Mutations at the interface of a minibinder with Immunity protein 50

The target was Immunity protein 50 from Hyphomicrobiales: MVWSMDEILQIRVRAQQELAASLADIPGGRDVLDWFDGPPEFGDAEIVSLHLDRRGPITLRIALDHCGKSAIFVFDLAAWIDTDLRGFSHQNVISGLTLRRAEEREVQPWELGVGCRPGEWTIELGPCFGAYGTIRADIARIVIEQVPDA

The starting design was a helical minibinder of 93 residues: NRIKYAIKEFKKIDDDLLKQIFDQAVKEVKEKKGVSEETLDKAKEIAETMFEMDDDEAVDYLEEKKKEDPETAKVVGKLIRKMHRYIDLAENQ

Folding the sequences together gives this model.
Amino acid sequence: MVWSMDEILQIRVRAQQELAASLADIPGGRDVLDWFDGPPEFGDAEIVSLHLDRRGPITLRIALDHCGKSAIFVFDLAAWIDTDLRGFSHQNVISGLTLRRAEEREVQPWELGVGCRPGEWTIELGPCFGAYGTIRADIARIVIEQVPDA
Amino acid sequence: NRIKYAIKEFKKIDDDLLKQIFDQAVKEVKEKKGVSEETLDKAKEIAETMFEMDDDEAVDYLEEKKKEDPETAKVVGKLIRKMHRYIDLAENQ
């Protein structure tokens, strides 16, 4: 199968539009859209950390340099999380990030704690270098952290 | 080696399409601040040379350039990763 560049660019535009729509549905997502000042894309971003704590925060930190500015995007995740990340290392560069409404899969009763529900979002972290895969969770909000000086 | 795999995949792509993907990747790096025009021009030449090599030769060539000019080699890596992203987008439709 041979793709034209026009077809490839349309796929990218569709992916950016889908990401923008998803961000608009998440608390703090509009701040992320404003930060991009244009179509959102996370190519070449770095997974800084995934923090899992049964009594504390569950957070995913993504660092990105874009058009001369830098930020760390913090995804505050709900208590229930279904993670399928592979290859986490000292350096983790992703090819992209997508946010899609999770399709309802049958979640077994033993997978849920009291007061938990299956997450409604799937975060897909495309492979490039180090960690990649998916995280299913509710996203309580996305916060933009000030980037430390180099 | 992601770079090695990307170079191998580039050889499966029509030459005209690969050029268009390369030109788009260059445009995107140029739009990002922090890369001088001189550094970008050097990186383009190294990448174009790598496209003519097999994957093993290309990796060795890039490693030699990394020793000489690590900043430029970093930009070459960015170009190749961006190009490979476009191919991955197309293949996953």
């Amino acid at each position: 199968m041979v793709w034209s560049m026009d077809e490839i660019l349309q796929i990218r535009v569709r992916a950016q539009q889908e990401l923008a729509a998803s961000l608009a549905d998440i608390p703090g997502g509009r701040d992320v859209l404003d930060w991009f000042d244009g179509p959102p894309e996370f190519g070449d971003a770095e997974i800084v950390s995934l923090h899992l704590d049964r009594r504390g925060p569950i957070t995913l930190r993504i660092a990105l340099d874009h058009c001369g500015k830098s930020a760390i995007f913090v995804f505050d995740l709900a208590a229930w999380i279904d993670t399928d990340l592979r290859g986490f290392s000292h350096q983790n560069v992703i090819s992209g990030l997508t946010l899609r409404r999770a399709e309802e899969r049958e979640v077994q009763p033993w997978e849920l704690g009291v007061g938990c529900r299956p997450g409604e979002w799937t975060i897909e972290l495309g492979p490039c270098f180090g960690a990649y895969g998916t995280i299913r969770a509710d996203i309580a909000r996305i916060v933009i952290e000030q980037v430390p000086d180099a | 080696n992601r770079i090695k795999y990307a170079i191998k995949e580039f050889k499966k792509i029509d030459d005209d399409l690969l050029k268009q993907i390369f030109d788009q990747a260059v445009k995107e790096v140029k739009e990002k601040k922090g890369v001088s025009e001189e550094t970008l021009d050097k990186a383009k030449e190294i990448a174009e040379t790598m496209f003519e090599m097999d994957d093993d030769e290309a990796v060795d060539y890039l490693e030699e350039k990394k020793k000489e000019d690590p900043e430029t080699a970093k930009v070459v890596g960015k170009l190749i990763r961006k190009m490979h992203r476009y191919i991955d987008l197309a293949e996953n439709q």

The site combined a largely hydrophobic stretch near the target's N terminus (W3, M5, I8, L9 and I11, bordered by R12) with a strand surface carrying target D44, S95 and C128. The binder met it mainly through helices 2 and 5. All structures and binding effects described here were predicted, not measured. Below, target residues are labelled as such, and all others are the binder's. Each trial mutated the template, the best design up to that point.

Trial 1 introduced E31D, Y86W and L89F, and the variant underperformed in silico. Y86 had lain against target M5, I8, L9 and R12, hydrogen bonding to the last, while L89 touched target I11 and R12. The larger rings may have fitted poorly, but the variant could not be placed reliably on the target, so its contacts were unknown.

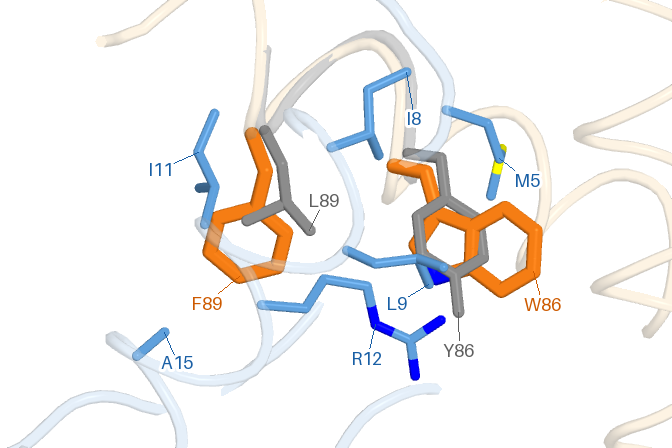
Y86W and L89F near target M5, I8, L9, I11 and R12, with old side chains in gray, new ones in orange and target residues in blue. Here and below, any dashes link polar atoms that lie close in one sampled model; the description keeps to bonds found in a majority of the models.

With N1S, R85N and D88M in trial 2, the modelled interface improved, and this variant became the template. R85 had rested on target S95, whereas the shorter N85 met target G43 and hydrogen bonded to the backbone of target D44. M88 reached target C128, where D88 had lacked a stable partner, and S1 only grazed target F129. Y5, H84 and N92 picked up target F129, C128 and P127, respectively, while R2 left target C128. The backbone bond and added nonpolar packing plausibly helped, though no mutation was isolated.

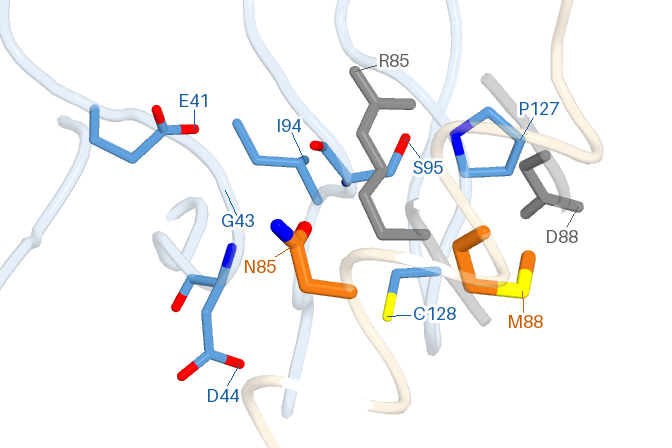
R85N and D88M beside target G43, D44, S95, P127 and C128.

Trial 3 tested I7L and K78Y, which left predicted binding essentially unchanged. Neither position engaged the target consistently before or after, although K82 came near the similarly charged target R12. The template was retained.

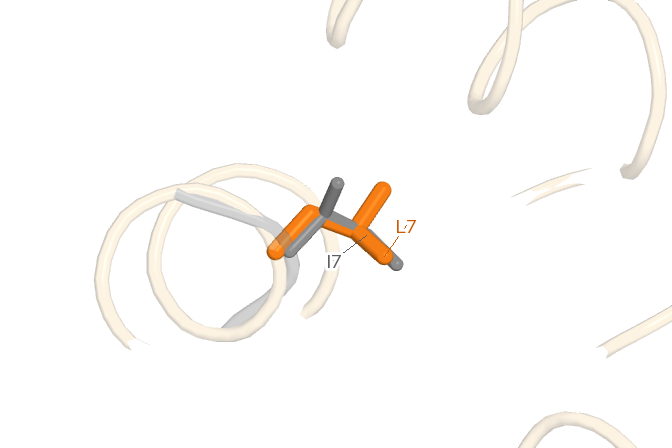
I7L, with no target residue near enough to be drawn.

L17F and Y86R, in trial 4, were predicted to diminish binding. F17 kept target W3 and exchanged target S4 for target I8. R86 still touched target I8 but lost the tyrosine's other packing and its hydrogen bond, and it set a positive charge beside target R12. Q20 and L89 also lost target M5 and I11, respectively. Charge repulsion and poorer cover of the hydrophobic patch were likely causes.

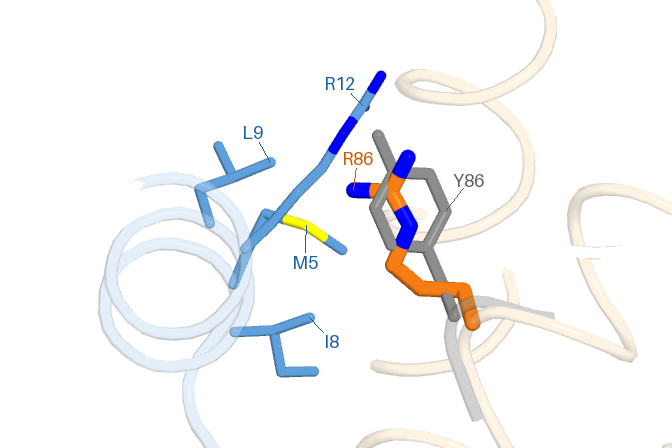
Y86R facing target M5, I8, L9 and R12.

Trial 5 combined R2D and D41A; the variant outperformed the template in silico and replaced it. D2 stayed against target F129 but gave up the arginine's salt bridge to target D44. Meanwhile, R81 gained a hydrogen bond to the backbone of target D44, plus packing and a salt bridge with target E46. Removing a competing arginine may have let R81 settle on this acidic patch. Position 41 had no lasting target contact, though an indirect contribution remained possible.

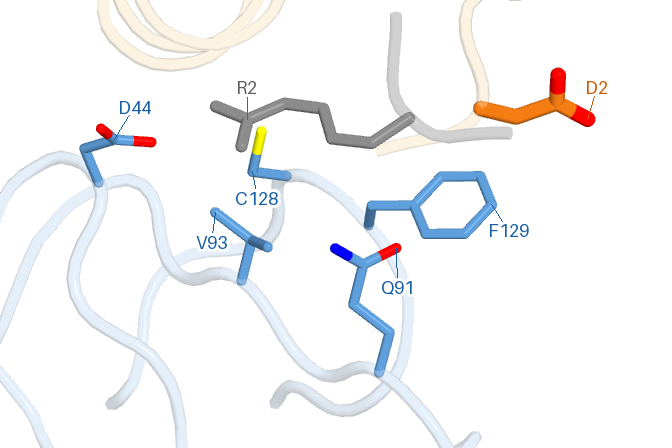
R2D with target D44, Q91, V93, C128 and F129.

In trial 6, with N85E and A90E, the modelled interface deteriorated sharply. N85 had hydrogen bonded to the backbones of target D44 and I94. E85 lost the latter bond and brought a negative charge close to target D44. E90 kept target W3 but lost the alanine's contact with target I8, and R81 lost its backbone bond and its packing on target D44 and E46. A carboxylate probably suited neither the acidic patch nor the hydrophobic one.

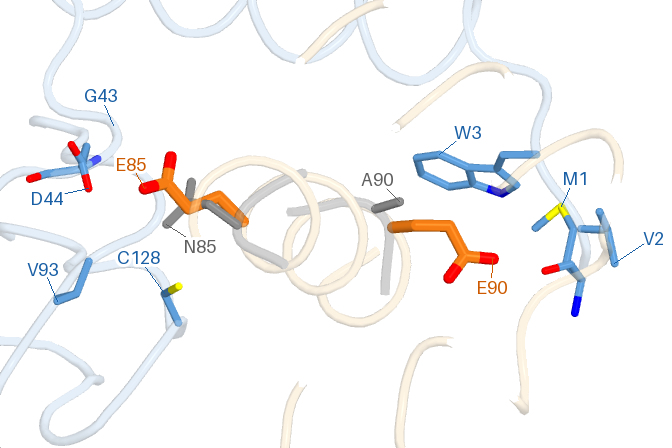
N85E and A90E near target M1, W3, G43, D44 and C128.

Trial 7 brought together S1E, N85E and Q93D, and the variant underperformed by a wide margin in silico. E85 again sat near target D44 and lacked the bond to target I94, consistent with the loss of an amide that can donate hydrogen bonds. K82 lost its salt bridge to target D44, R81 its backbone bond, and D93 the glutamine's contact with target W3. Position 1 stayed unengaged. N85E, shared with the previous trial, was the likeliest cause, although it had not been tested alone.

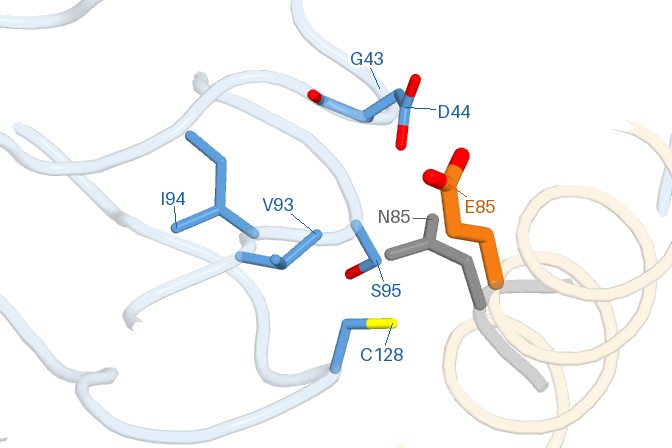
N85E among target G43, D44, I94, S95 and C128.

The mutations of trial 8, L17Y and Y86I, were predicted to diminish binding. Y17 touched target V2 and W3 and hydrogen bonded to the latter's backbone, but left target S4 and M5. I86 retained only target I8, and Q20 and L89 again lost target M5 and I11. Isoleucine seemed too short to span the patch and had no hydroxyl to offer target R12.

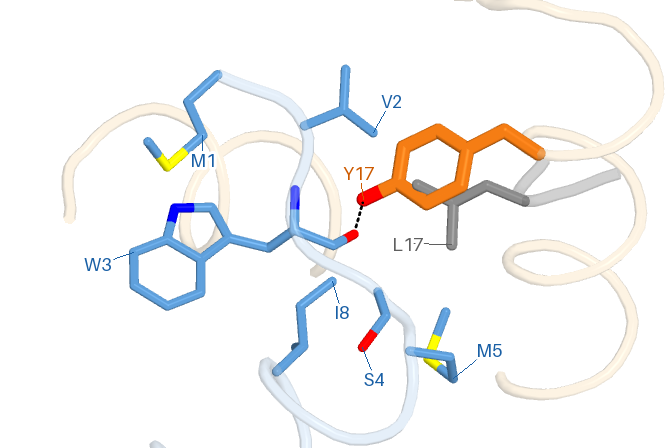
L17Y alongside target V2, W3, S4, M5 and I8.

Trial 9 paired Q20N with H84Y, which were predicted to boost binding and were carried into the template. N20 preserved the contact with target M5. Where H84 had touched only target C128, Y84 also reached target F129, and L89 gained target S95. Packing between aromatic rings offered a reasonable explanation, but the shorter amide at position 20 may also have contributed.

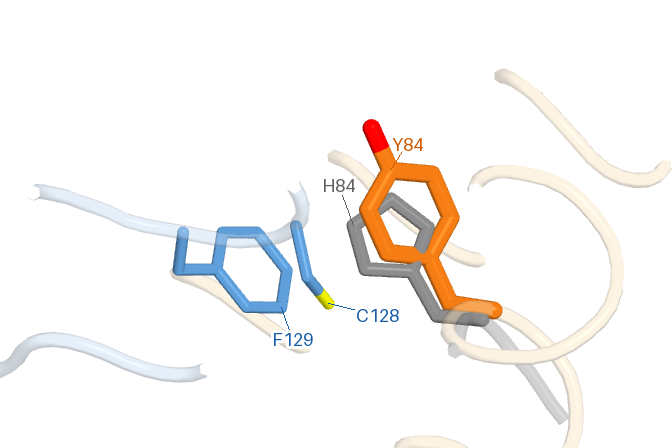
H84Y next to target C128 and F129.

After A6I and E28D in trial 10, the modelled interface deteriorated greatly. I6 brushed target F129, and D28 kept the salt bridge to target R12. Elsewhere, K32 lost its salt bridge to target D65, and R81 loosened, losing its bond to the backbone of target D44 and its packing on target E46. The local contacts did not explain so large an effect.

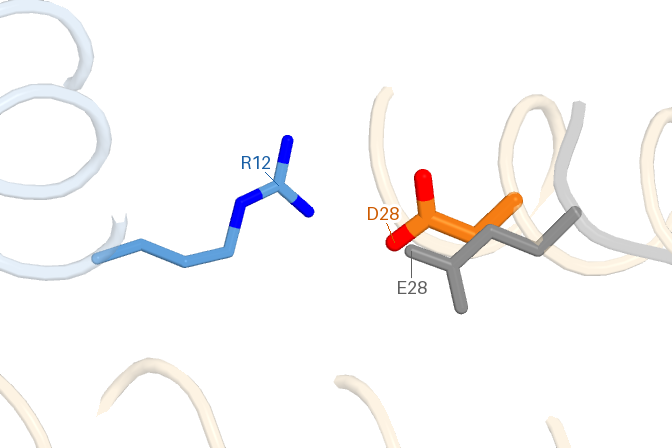
E28D opposite target R12.

Trial 11 comprised N20Q, K78Y and A90I, and the variant fell far short of the template in silico. Q20 still met target M5, and position 78 remained unengaged. I90 kept target W3 and I8 but lost the alanine's contact with target M1 and its backbone hydrogen bond to target W3. R81 loosened and also lost its salt bridge to target E46. A branched side chain at position 90 may have prevented close approach to the target's N terminus.

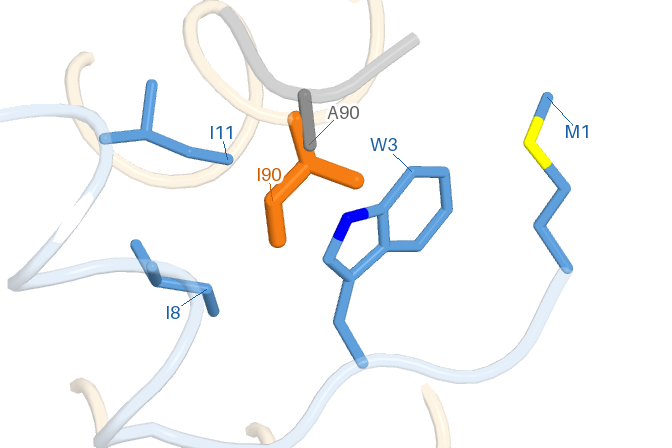
A90I with target M1, W3, I8 and I11.

In trial 12, D14E and K82A were predicted to diminish binding substantially. Position 14 had no stable partner in either form, whereas A82 removed the lysine's salt bridge to target D44. K32 parted from target D65 and R81 loosened, though it gained target C128. The loss of a positive charge facing the acidic patch was the most direct explanation.

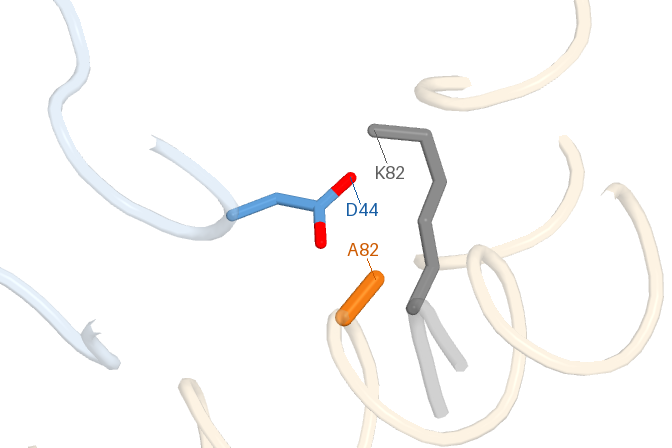
K82A near target D44.

Trial 13 introduced I3L and A6I, and the variant heavily underperformed in silico. Both positions had been free of persistent contacts; now I6 lay against target F129 and L3 grazed it. D2 gained a hydrogen bond to the backbone of target G130, but R81 loosened and the K32 salt bridge disappeared. Extra bulk on helix 1 may have shifted the binder at the expense of these polar contacts.

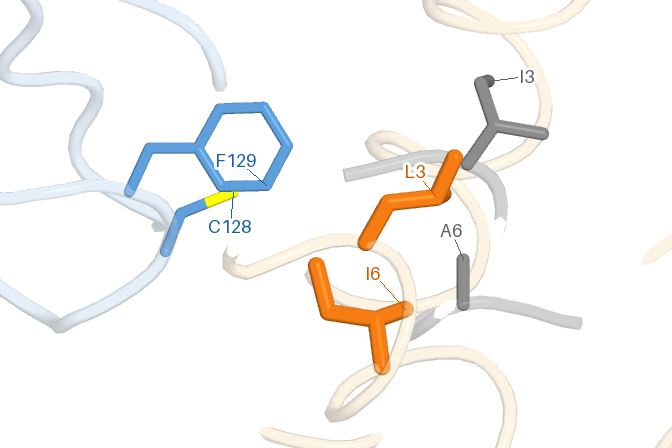
I3L and A6I beside target C128 and F129.

With Y84V and N92E in trial 14, the modelled interface deteriorated markedly. V84 kept target C128 but no longer reached target F129, and E92 lost the asparagine's contact with target P127. R81 loosened and K32 lost its partner. Although I3 now touched target F129, weaker cover of this strand by helix 5 probably mattered more.

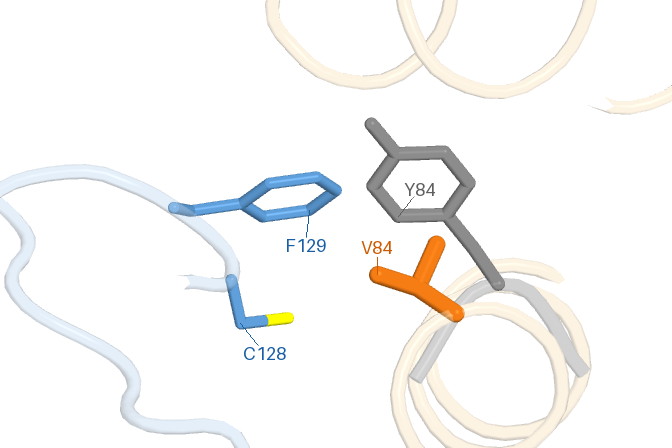
Y84V facing target C128 and F129.

Trial 15 combined A6I with N20Q, and a large drop in binding was predicted. I6 and Y5 gained target F129, and position 20 kept target M5, while the same K32 and R81 contacts were lost. Both mutations had appeared in earlier variants that fared poorly, so their effects could not be separated.

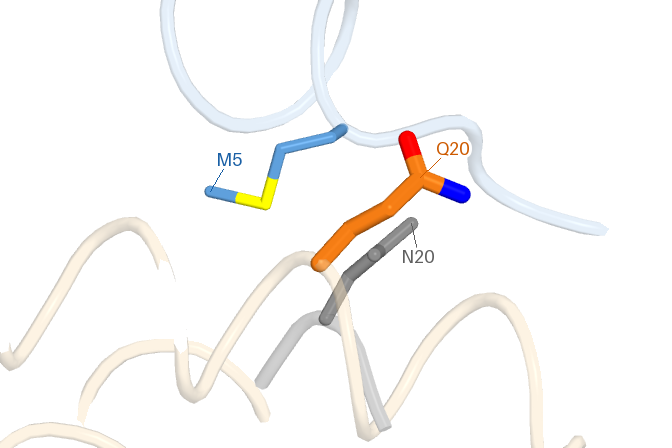
N20Q next to target M5.

The variant of trial 16, carrying A6I, E28D and E37D, underperformed severely in silico. I6 met target F129, D28 still paired with target R12, and position 37 stayed out of the interface. L17 and I21 gained target I8, but added hydrophobic contact apparently did not offset the renewed losses at K32 and R81.

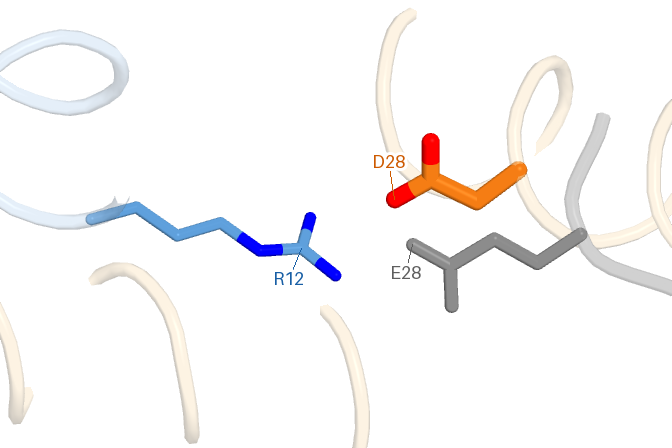
E28D and target R12.

Trial 17 tested A6I and E31Q, and the modelled interface deteriorated steeply. Position 31 had no regular contact either way. I6 again lay on target F129, while R81 loosened and lost its salt bridge to target E46. Every variant containing A6I had fared much worse, which implicated it without isolating it. R81 had loosened after many unrelated mutations, however, and may have been a symptom as much as a cause.

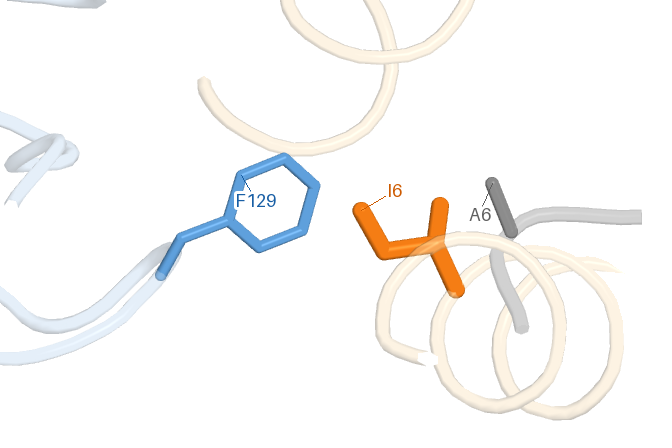
A6I beside target F129.

In trial 18, L17M and L89M were predicted to diminish binding strongly. M17 traded target M1 for target I8. M89 kept target R12 and gained target I8 but lost target I11 and S95. I21 also left target M5, and N85 lost a hydrogen bond to target R12. Branched leucine may have filled these spaces better than the more flexible methionine.

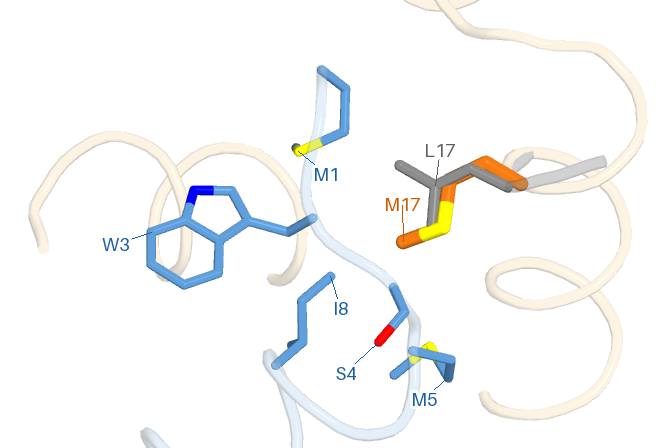
L17M among target M1, W3, S4, M5 and I8.

The best design was the template from trial 9, which carried N1S, R2D, Q20N, D41A, H84Y, R85N and D88M. It far outperformed the starting design in silico, and its interface was predicted with confidence.

Its sequence was: SDIKYAIKEFKKIDDDLLKNIFDQAVKEVKEKKGVSEETLAKAKEIAETMFEMDDDEAVDYLEEKKKEDPETAKVVGKLIRKMYNYIMLAENQ

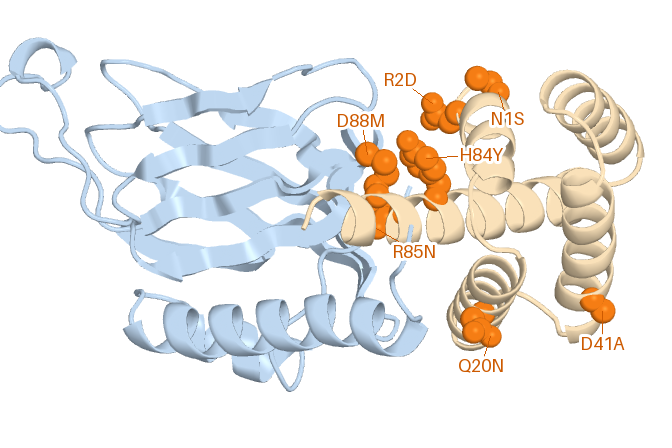
The whole final complex, with the target in pale blue, the binder in pale orange and side chains that differ from the start as orange spheres.

Overall, the predictions favored closely fitted nonpolar side chains against the target's N-terminal loop and helix: leucines at 17 and 89, a small alanine at 90, and a tyrosine at 86 that covered target M5, I8 and L9 while hydrogen bonding to target R12. At the acidic patch of target D44 and E46, they favored the positive R81 and K82, with a neutral N85 bonding to the target backbone. Along target P127 to F129, they favored an aromatic Y84 supported by M88 and N92. Salt bridges from E28 to target R12 and from K32 to target D65 completed the modelled interface.

Because mutations were always tested in groups, these preferences remained inferences. The predictions argued against acidic residues at 85 and 90, a positive or shorter side chain at 86, removal of the charge at 82, and added bulk at 6 or 90. They also tended to disfavor new hydrophobic contacts that came at the cost of established salt bridges and backbone hydrogen bonds.